The target was UPF0102 protein FM114_07000 from Actinomycetes, possibly a single domain of it. The site was one face of a helix near its N-terminus, together with neighbouring loops and the edge of a strand. The binder was a 116-residue nanobody, numbered sequentially along the chain, as was the target. All structures and binding outcomes here were computed, with no affinity measurement behind them.

Target sequence: MDTRTPTRSHDQRVGRLGEDLADAHLRGLGWQIIERNWRCREGELDIIARDPDPASRGTLVFVEVKYRSGLGFGDPLEAVTRAKVAKLRQLGLTWLRQQRDRGRPPLTEDIRIDAIGVLRRAGQPHEVTHVRGITR

Starting nanobody: EVQLVESGGGQVETGGSLRLSCQASGSISSFLAMAWFRQRPGKEREFVATIIIIGGITTYGSSVKGRFTISRDNAKSTVYLQMNSLKPEDTAVYYCYAVGKSTQSWGQGTQVTVSS

Co-folded model of the target and the binder:
């Protein structure tokens, strides 16, 4: 019983699977998913979530998700460059400003950028790699 | 509405082992992930281990990695936590947690007490 339509492009379907696995991973850690696929004029954020870990004081986390099949090479997170991290930081600040302008200030000013790589190898289970705090 | 029932808690000496079970009232294949959390007296609940149901991908909290193993048996609609090399610091109420597409459920908890 599959609710997805076959008319979506292969790249959109593959990207959604990666984000769904990342979503499941984060929710399995007890995180609260605030928003997915937020967009603005300058770009987009894949997952916006709250890490409730007391050591993190309920940190607001912007999560970049990268998905690769077994036909690709290398670590999916190799695509998360210094320039991309800087862009994600700018987008995160834009999202925060929008929340404040809408009367929804964040619970904390602590923010972090994480990356999740999802790798599918032919005939093998998916691998999920979660790197916390990819600041540079 | 899915119910989660934990069992297998009890008292054990330092260095001992216990296996916790969490049985779901429906098929666990309907969940995205299942997990174990624990709460020590006077502390907030903390993450112990999770398994993403599709693919069986597991993740552990740093204080239990290498000592605890999460696993599942789809036929029995059950998730397990094998706890080895137990320490007094592992004394807590252990909670089963399940998350679906639009739902989440907690069990009632099972007490684990590790004596010196």

In the starting design, framework residues F37 and F47 lay against target L29, and E44 against target P54. In CDR2, T50, I52 and T59 covered the target helix at A24, H25 and G28, while I57 reached target H126 and V128. In CDR3, V99 rested on target R27, which also formed backbone hydrogen bonds with binder G100 and K101. This design was the first reference, and each mutant was made from and compared with the reference of the time.

Applied to the reference, I57S was predicted to disfavor binding. The isoleucine had packed against target H126 and V128, and the serine mutant could not be placed with confidence. A small polar side chain probably left that patch poorly covered.

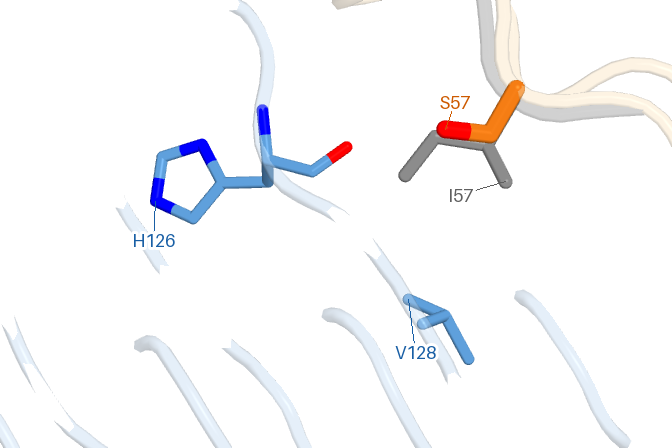
I57S beside target H126 and V128, laid onto the earlier pose, with the old side chain gray, the new one orange and target residues blue. Each close-up shows one of several predicted models, with close polar atoms joined by dashes; the text counts only contacts that most of the models share.

Per the model, binding after I57N and G100W moved downward, and no reliable pose emerged. Asparagine put another polar group where isoleucine had met target H126 and V128, while tryptophan added bulk where the glycine backbone had bonded to target R27. Either could have been responsible.

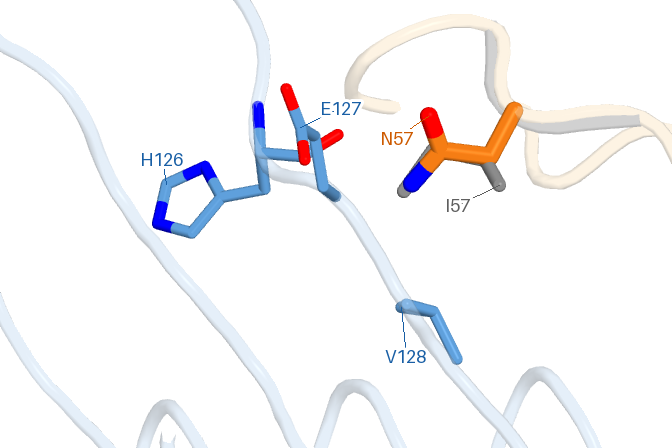
I57N laid onto the earlier pose, with target H126, E127 and V128.

There was reason to expect that V99D with G100W made binding much weaker. Both positions had engaged target R27, through valine packing and the glycine backbone, and the mutant had no dependable pose. Aspartate might seem a natural partner for arginine, but it gave up a nonpolar contact, and its effect could not be separated from that of the tryptophan.

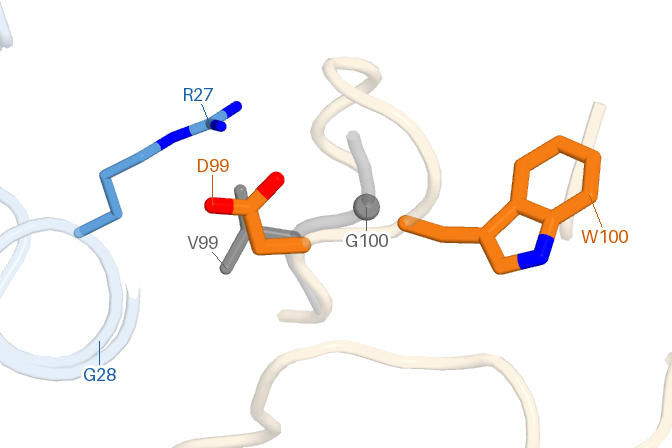
V99D and G100W laid onto the earlier pose, with target R27 and G28.

The Y97L mutant was compared with the reference, and its predicted binding was judged far better. Both side chains only grazed target R27, so direct contact did not explain the gain. Elsewhere, binder L32, A33 and A35 came against target D20, A24 and G28 respectively, while binder E44 left target P54. Removing the tyrosine may have let the nanobody settle closer to the helix. This mutant became the reference.

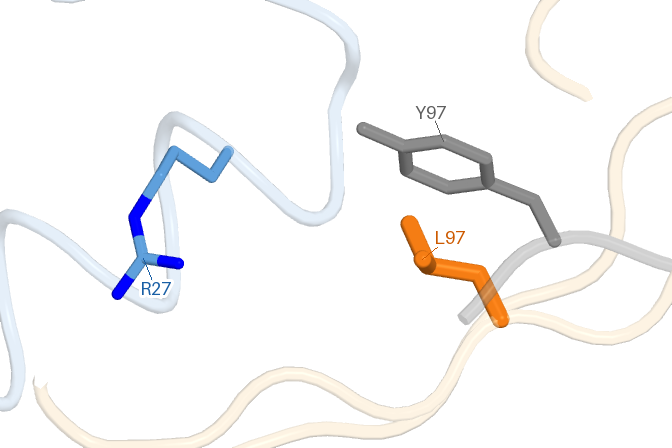
Y97L with target R27.

Applied together, L32V and S102K were predicted to disfavor binding. In CDR1, the leucine had spanned target D20 and A24, whereas the shorter valine reached only A24. Lysine at 102, like serine, hardly met target R27. Binder A33, A35 and F37 lost contacts with the helix, a loosening that new packing by binder E44 and I52 apparently did not offset.

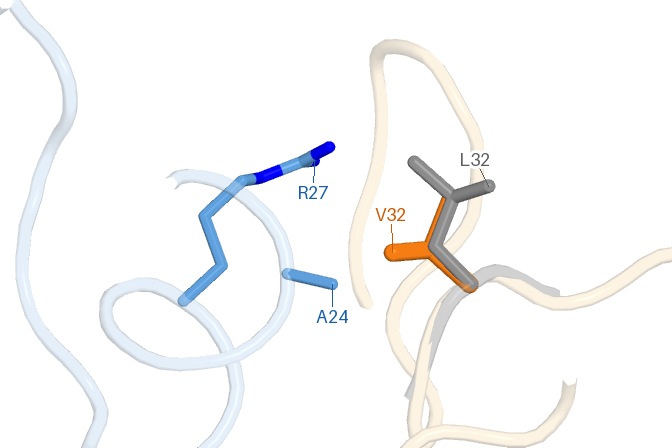
L32V with target A24 and R27, the old binder laid onto the new pose.

Modelled binding after G55V and K101R moved sharply downward. In the reference, K101 packed against target D20, formed a salt bridge with it and bonded through its backbone to target R27. Arginine kept both polar interactions but lost the packing. Valine at 55 pressed on target H126, which glycine had only brushed, while binder I54 lost its contact there. Binder L32 and T59 also lost packing, so preserving the charge was not enough in this pair.

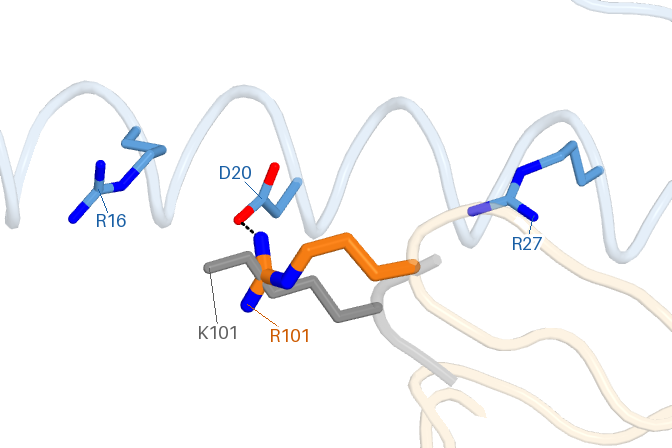
K101R with target R16, D20 and R27.

There was reason to expect that I52V left binding neither stronger nor weaker. The smaller valine kept target H25 and added A24, and binder I54 gained target L21. Meanwhile binder L32 and A33 lost their packing on the helix. Contact seemed to have shifted from CDR1 to CDR2 with little net effect, and the change was not adopted here.

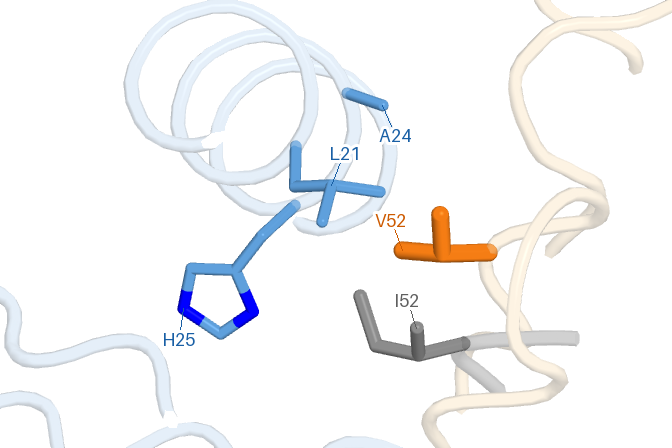
I52V with target L21, A24 and H25.

The mutant carrying K101A and S102G was judged far worse in predicted binding. Alanine could neither bridge to target D20 nor pack on it as lysine had, and glycine replaced a serine that scarcely touched target R27. The pose became uncertain. The lost salt bridge was a plausible cause, though a more flexible CDR3 may have contributed.

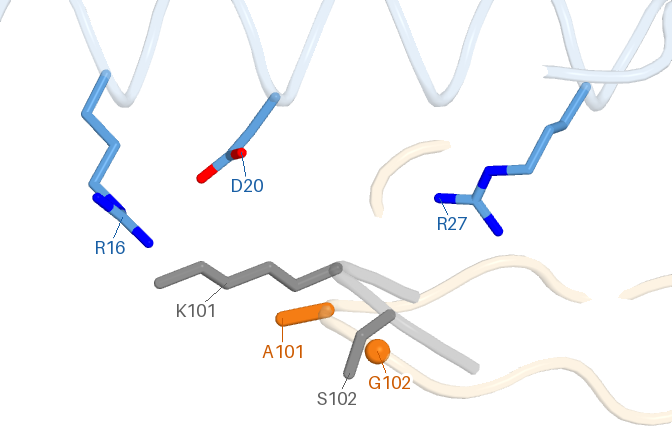
K101A and S102G laid onto the earlier pose, with target R16, D20 and R27.

Applied to the reference, I54P with G56S was predicted to be binding-neutral. Proline retained the isoleucine's contact with target H126 and also met L21, suggesting that a compact nonpolar residue could serve here. Position 56 made no lasting contact as either glycine or serine. The reference was unchanged.

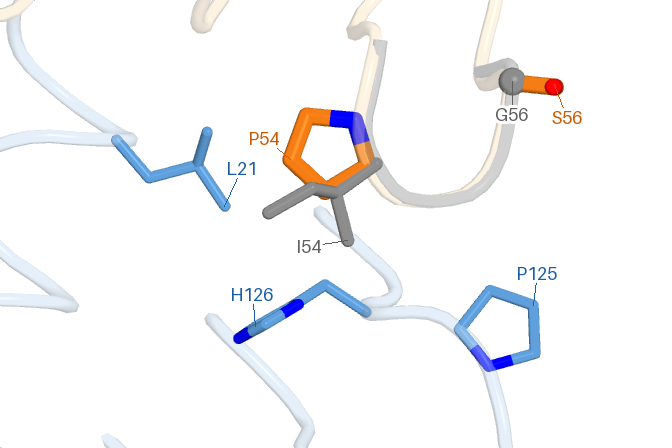
I54P and G56S with target L21, P125 and H126.

Per the model, binding after L32I and L97F moved far downward. Isoleucine at 32 kept target D20 but lost A24, and phenylalanine at 97 packed on target R27 and G28, where leucine had made little contact. The whole pose shifted: binder I52 moved onto target L17 and L21, and F47 onto H25, while binder A33, A35 and F37 lost contacts. The new packing may have come at the cost of the overall fit.

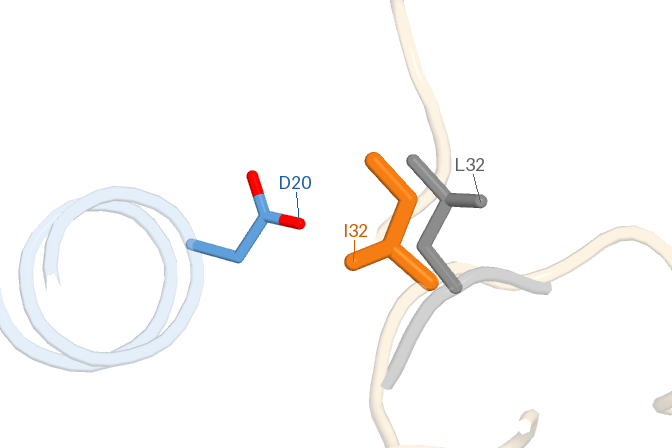
L32I with target D20, the old binder laid onto the new pose.

There was reason to expect that K101W alone made binding much weaker. Lysine had offered target D20 a positive charge on a slender chain, with its backbone bonded to target R27. The tryptophan mutant gave no trustworthy pose. A large neutral ring could not form the salt bridge and may also have crowded the helix.

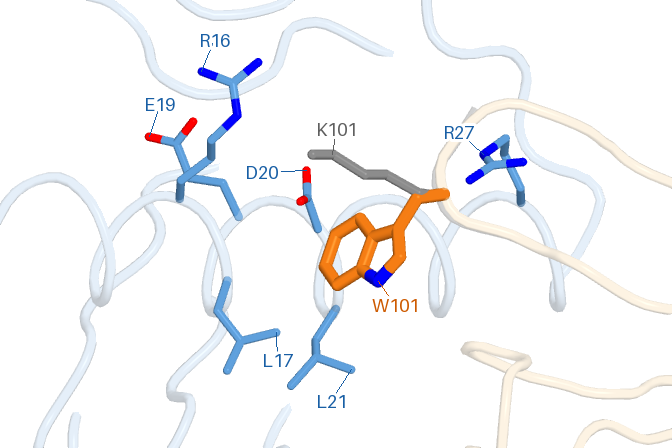
K101W laid onto the earlier pose, with target R16, L17, E19, D20, L21 and R27.

The mutant with I52L and I54T was judged worse in predicted binding. Leucine at 52 lay against target L21 instead of H25, and threonine at 54 no longer held target H126 or any other residue steadily. Different branching at one position and added polarity at the other had both altered CDR2 packing, so neither could be singled out.

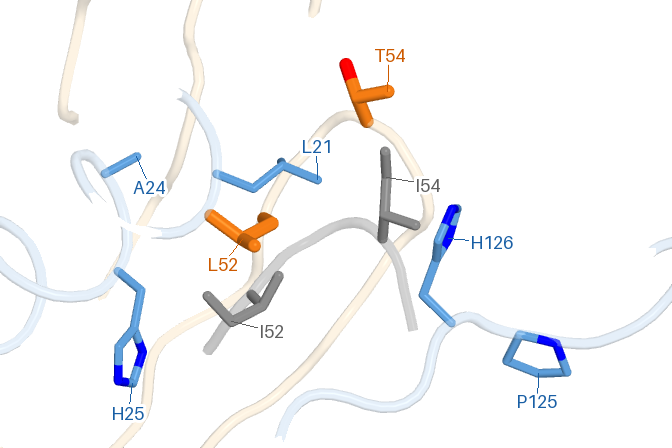
I52L and I54T with target L21, A24, H25, P125 and H126.

Applied together, T59I and G100I were predicted to disfavor binding strongly. The threonine had rested on target L29 and the glycine backbone had bonded to target R27, but the mutant's placement was unresolved. As in the two earlier mutants at 100, a bulky residue there accompanied a loss, perhaps because the loop needed glycine's small size or backbone freedom.

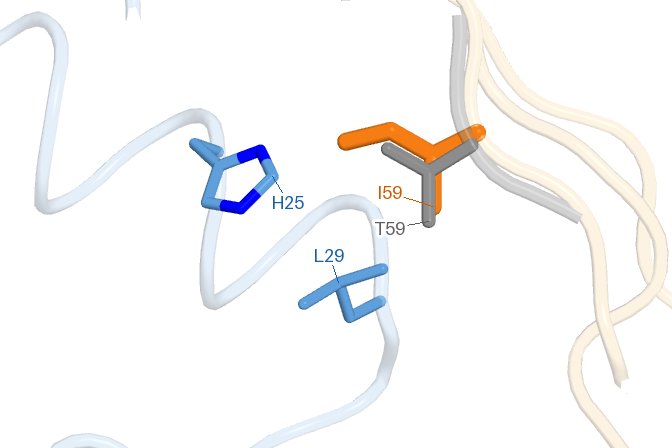
T59I laid onto the earlier pose, with target H25 and L29.

Modelled binding after I52V and G56S moved upward. Valine again covered target A24 as well as H25, and binder L32 and A33 again lost their helix contacts. This time both binder I54 and I57 reached target L21, and binder E44 regained target P54. Serine 56 stayed clear of the target, but since I52V alone had been neutral, it may have helped by shaping CDR2. Both changes entered the reference.

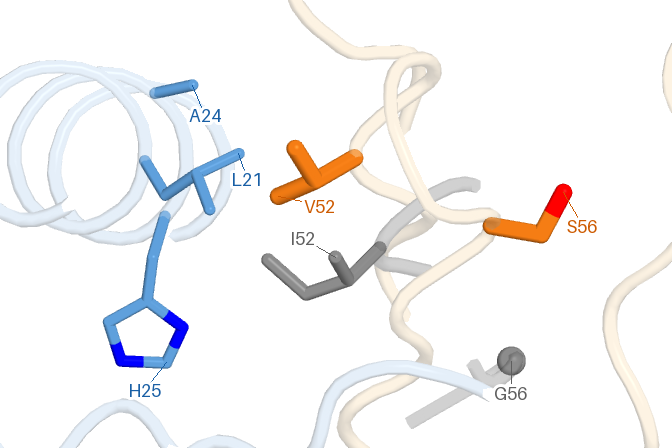
I52V and G56S with target L21, A24 and H25.

There was reason to expect that G55H with I57V made binding much weaker. The glycine had sat at the fringe of target P125 and H126, and the isoleucine now spanned target L21, H126 and V128. No convincing pose was found. Histidine may have crowded the turn, or valine may have been too short to bridge those residues.

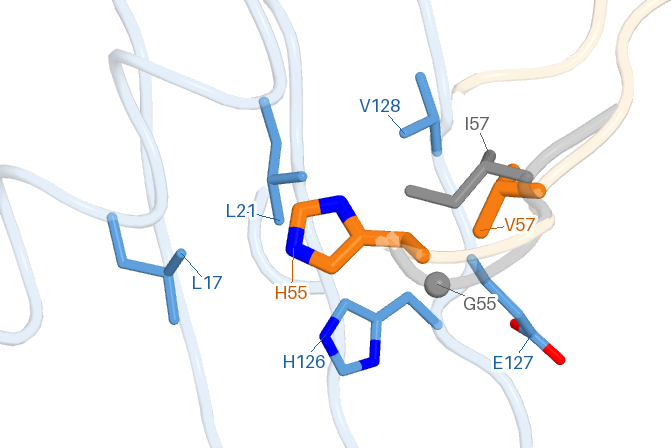
I57V and G55H laid onto the earlier pose, with target L17, L21, H126, E127 and V128.

The mutant with A35S and L97F was judged better in predicted binding. Alanine 35 had only skimmed target G28, whereas serine hydrogen-bonded to its backbone, a natural use of a small hydroxyl group near the end of a helix. Phenylalanine 97 lightly touched target R27, G28 and G30, much as leucine had touched the first two. The new bond was the more visible explanation, although neither change was tested alone. Both were carried forward, showing that L97F could be accommodated in a different context.

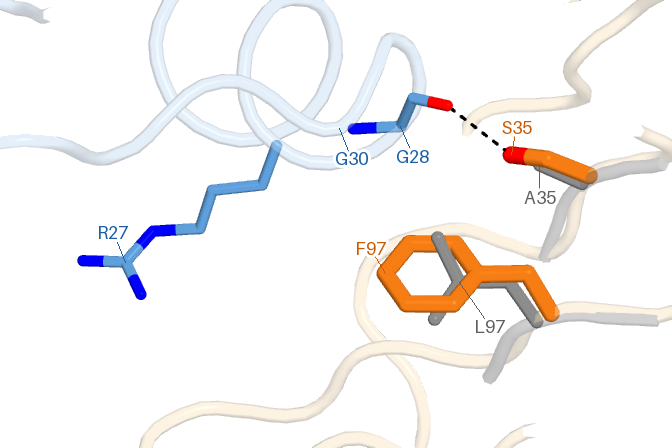
L97F and A35S with target R27, G28 and G30.

Applied to the reference, I54V with F97I was predicted to be binding-neutral. Valine kept the packing on target L21, and the backbone of binder G55 gained a hydrogen bond to that of target H126. Isoleucine at 97 lost the ring's faint contacts, suggesting that they were dispensable or that the new bond compensated. The reference stayed as it was.

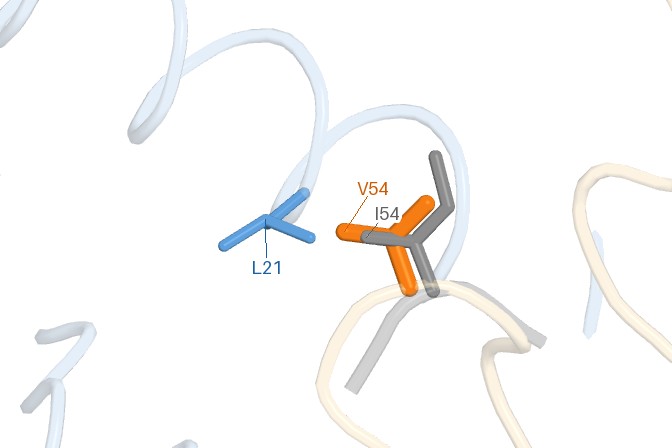
I54V with target L21.

The best design overall carried A35S, I52V, G56S and Y97F, the last reached by way of leucine. It had a confidently modelled interface and was predicted to bind far better than the starting nanobody.

Final nanobody: EVQLVESGGGQVETGGSLRLSCQASGSISSFLAMSWFRQRPGKEREFVATIVIIGSITTYGSSVKGRFTISRDNAKSTVYLQMNSLKPEDTAVYYCFAVGKSTQSWGQGTQVTVSS

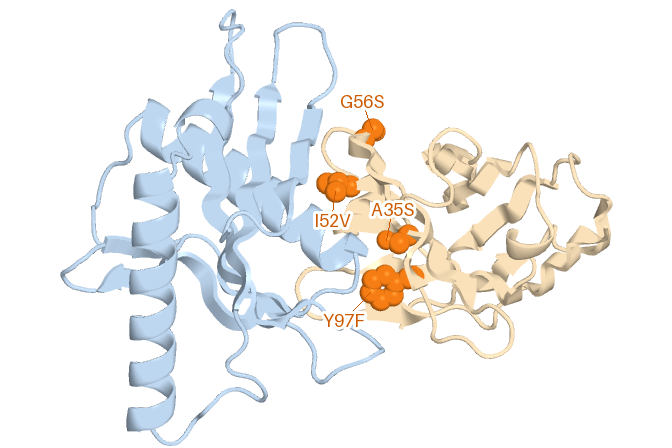
The final complex, with the target pale blue, the binder pale orange and the side chains that differ from the start as orange spheres.

Overall, the predictions favored a close, mostly nonpolar fit along the target helix. Binder F37 and F47 covered target L29, T50 lay on G28, V99 on R27 and E44 on P54. Binder V52 fitted against target A24 and H25, and T59 both packed on and hydrogen-bonded to H25. Target L21 was served by a nonpolar residue at binder 54, where isoleucine, valine and proline all appeared acceptable, and by binder I57, which also covered target H126 and V128. The favored combinations also included serine at binder 35, bonded to the backbone of target G28, and serine at 56. Position 97 made little contact but mattered: leucine was strongly preferred to tyrosine, and phenylalanine or isoleucine was tolerated alongside suitable partners.

The predictions argued against a small polar residue at binder 57 and against tryptophan at 101. Every replacement of I57 or K101 came with a predicted loss, so both were worth keeping, although the lysine's salt bridge to target D20 was not among the final design's main contacts. Side chains added at G55 or G100, and β-branched replacements for L32, also appeared only in weaker predictions, but always with a second change, which left them grounds for caution rather than firm exclusions.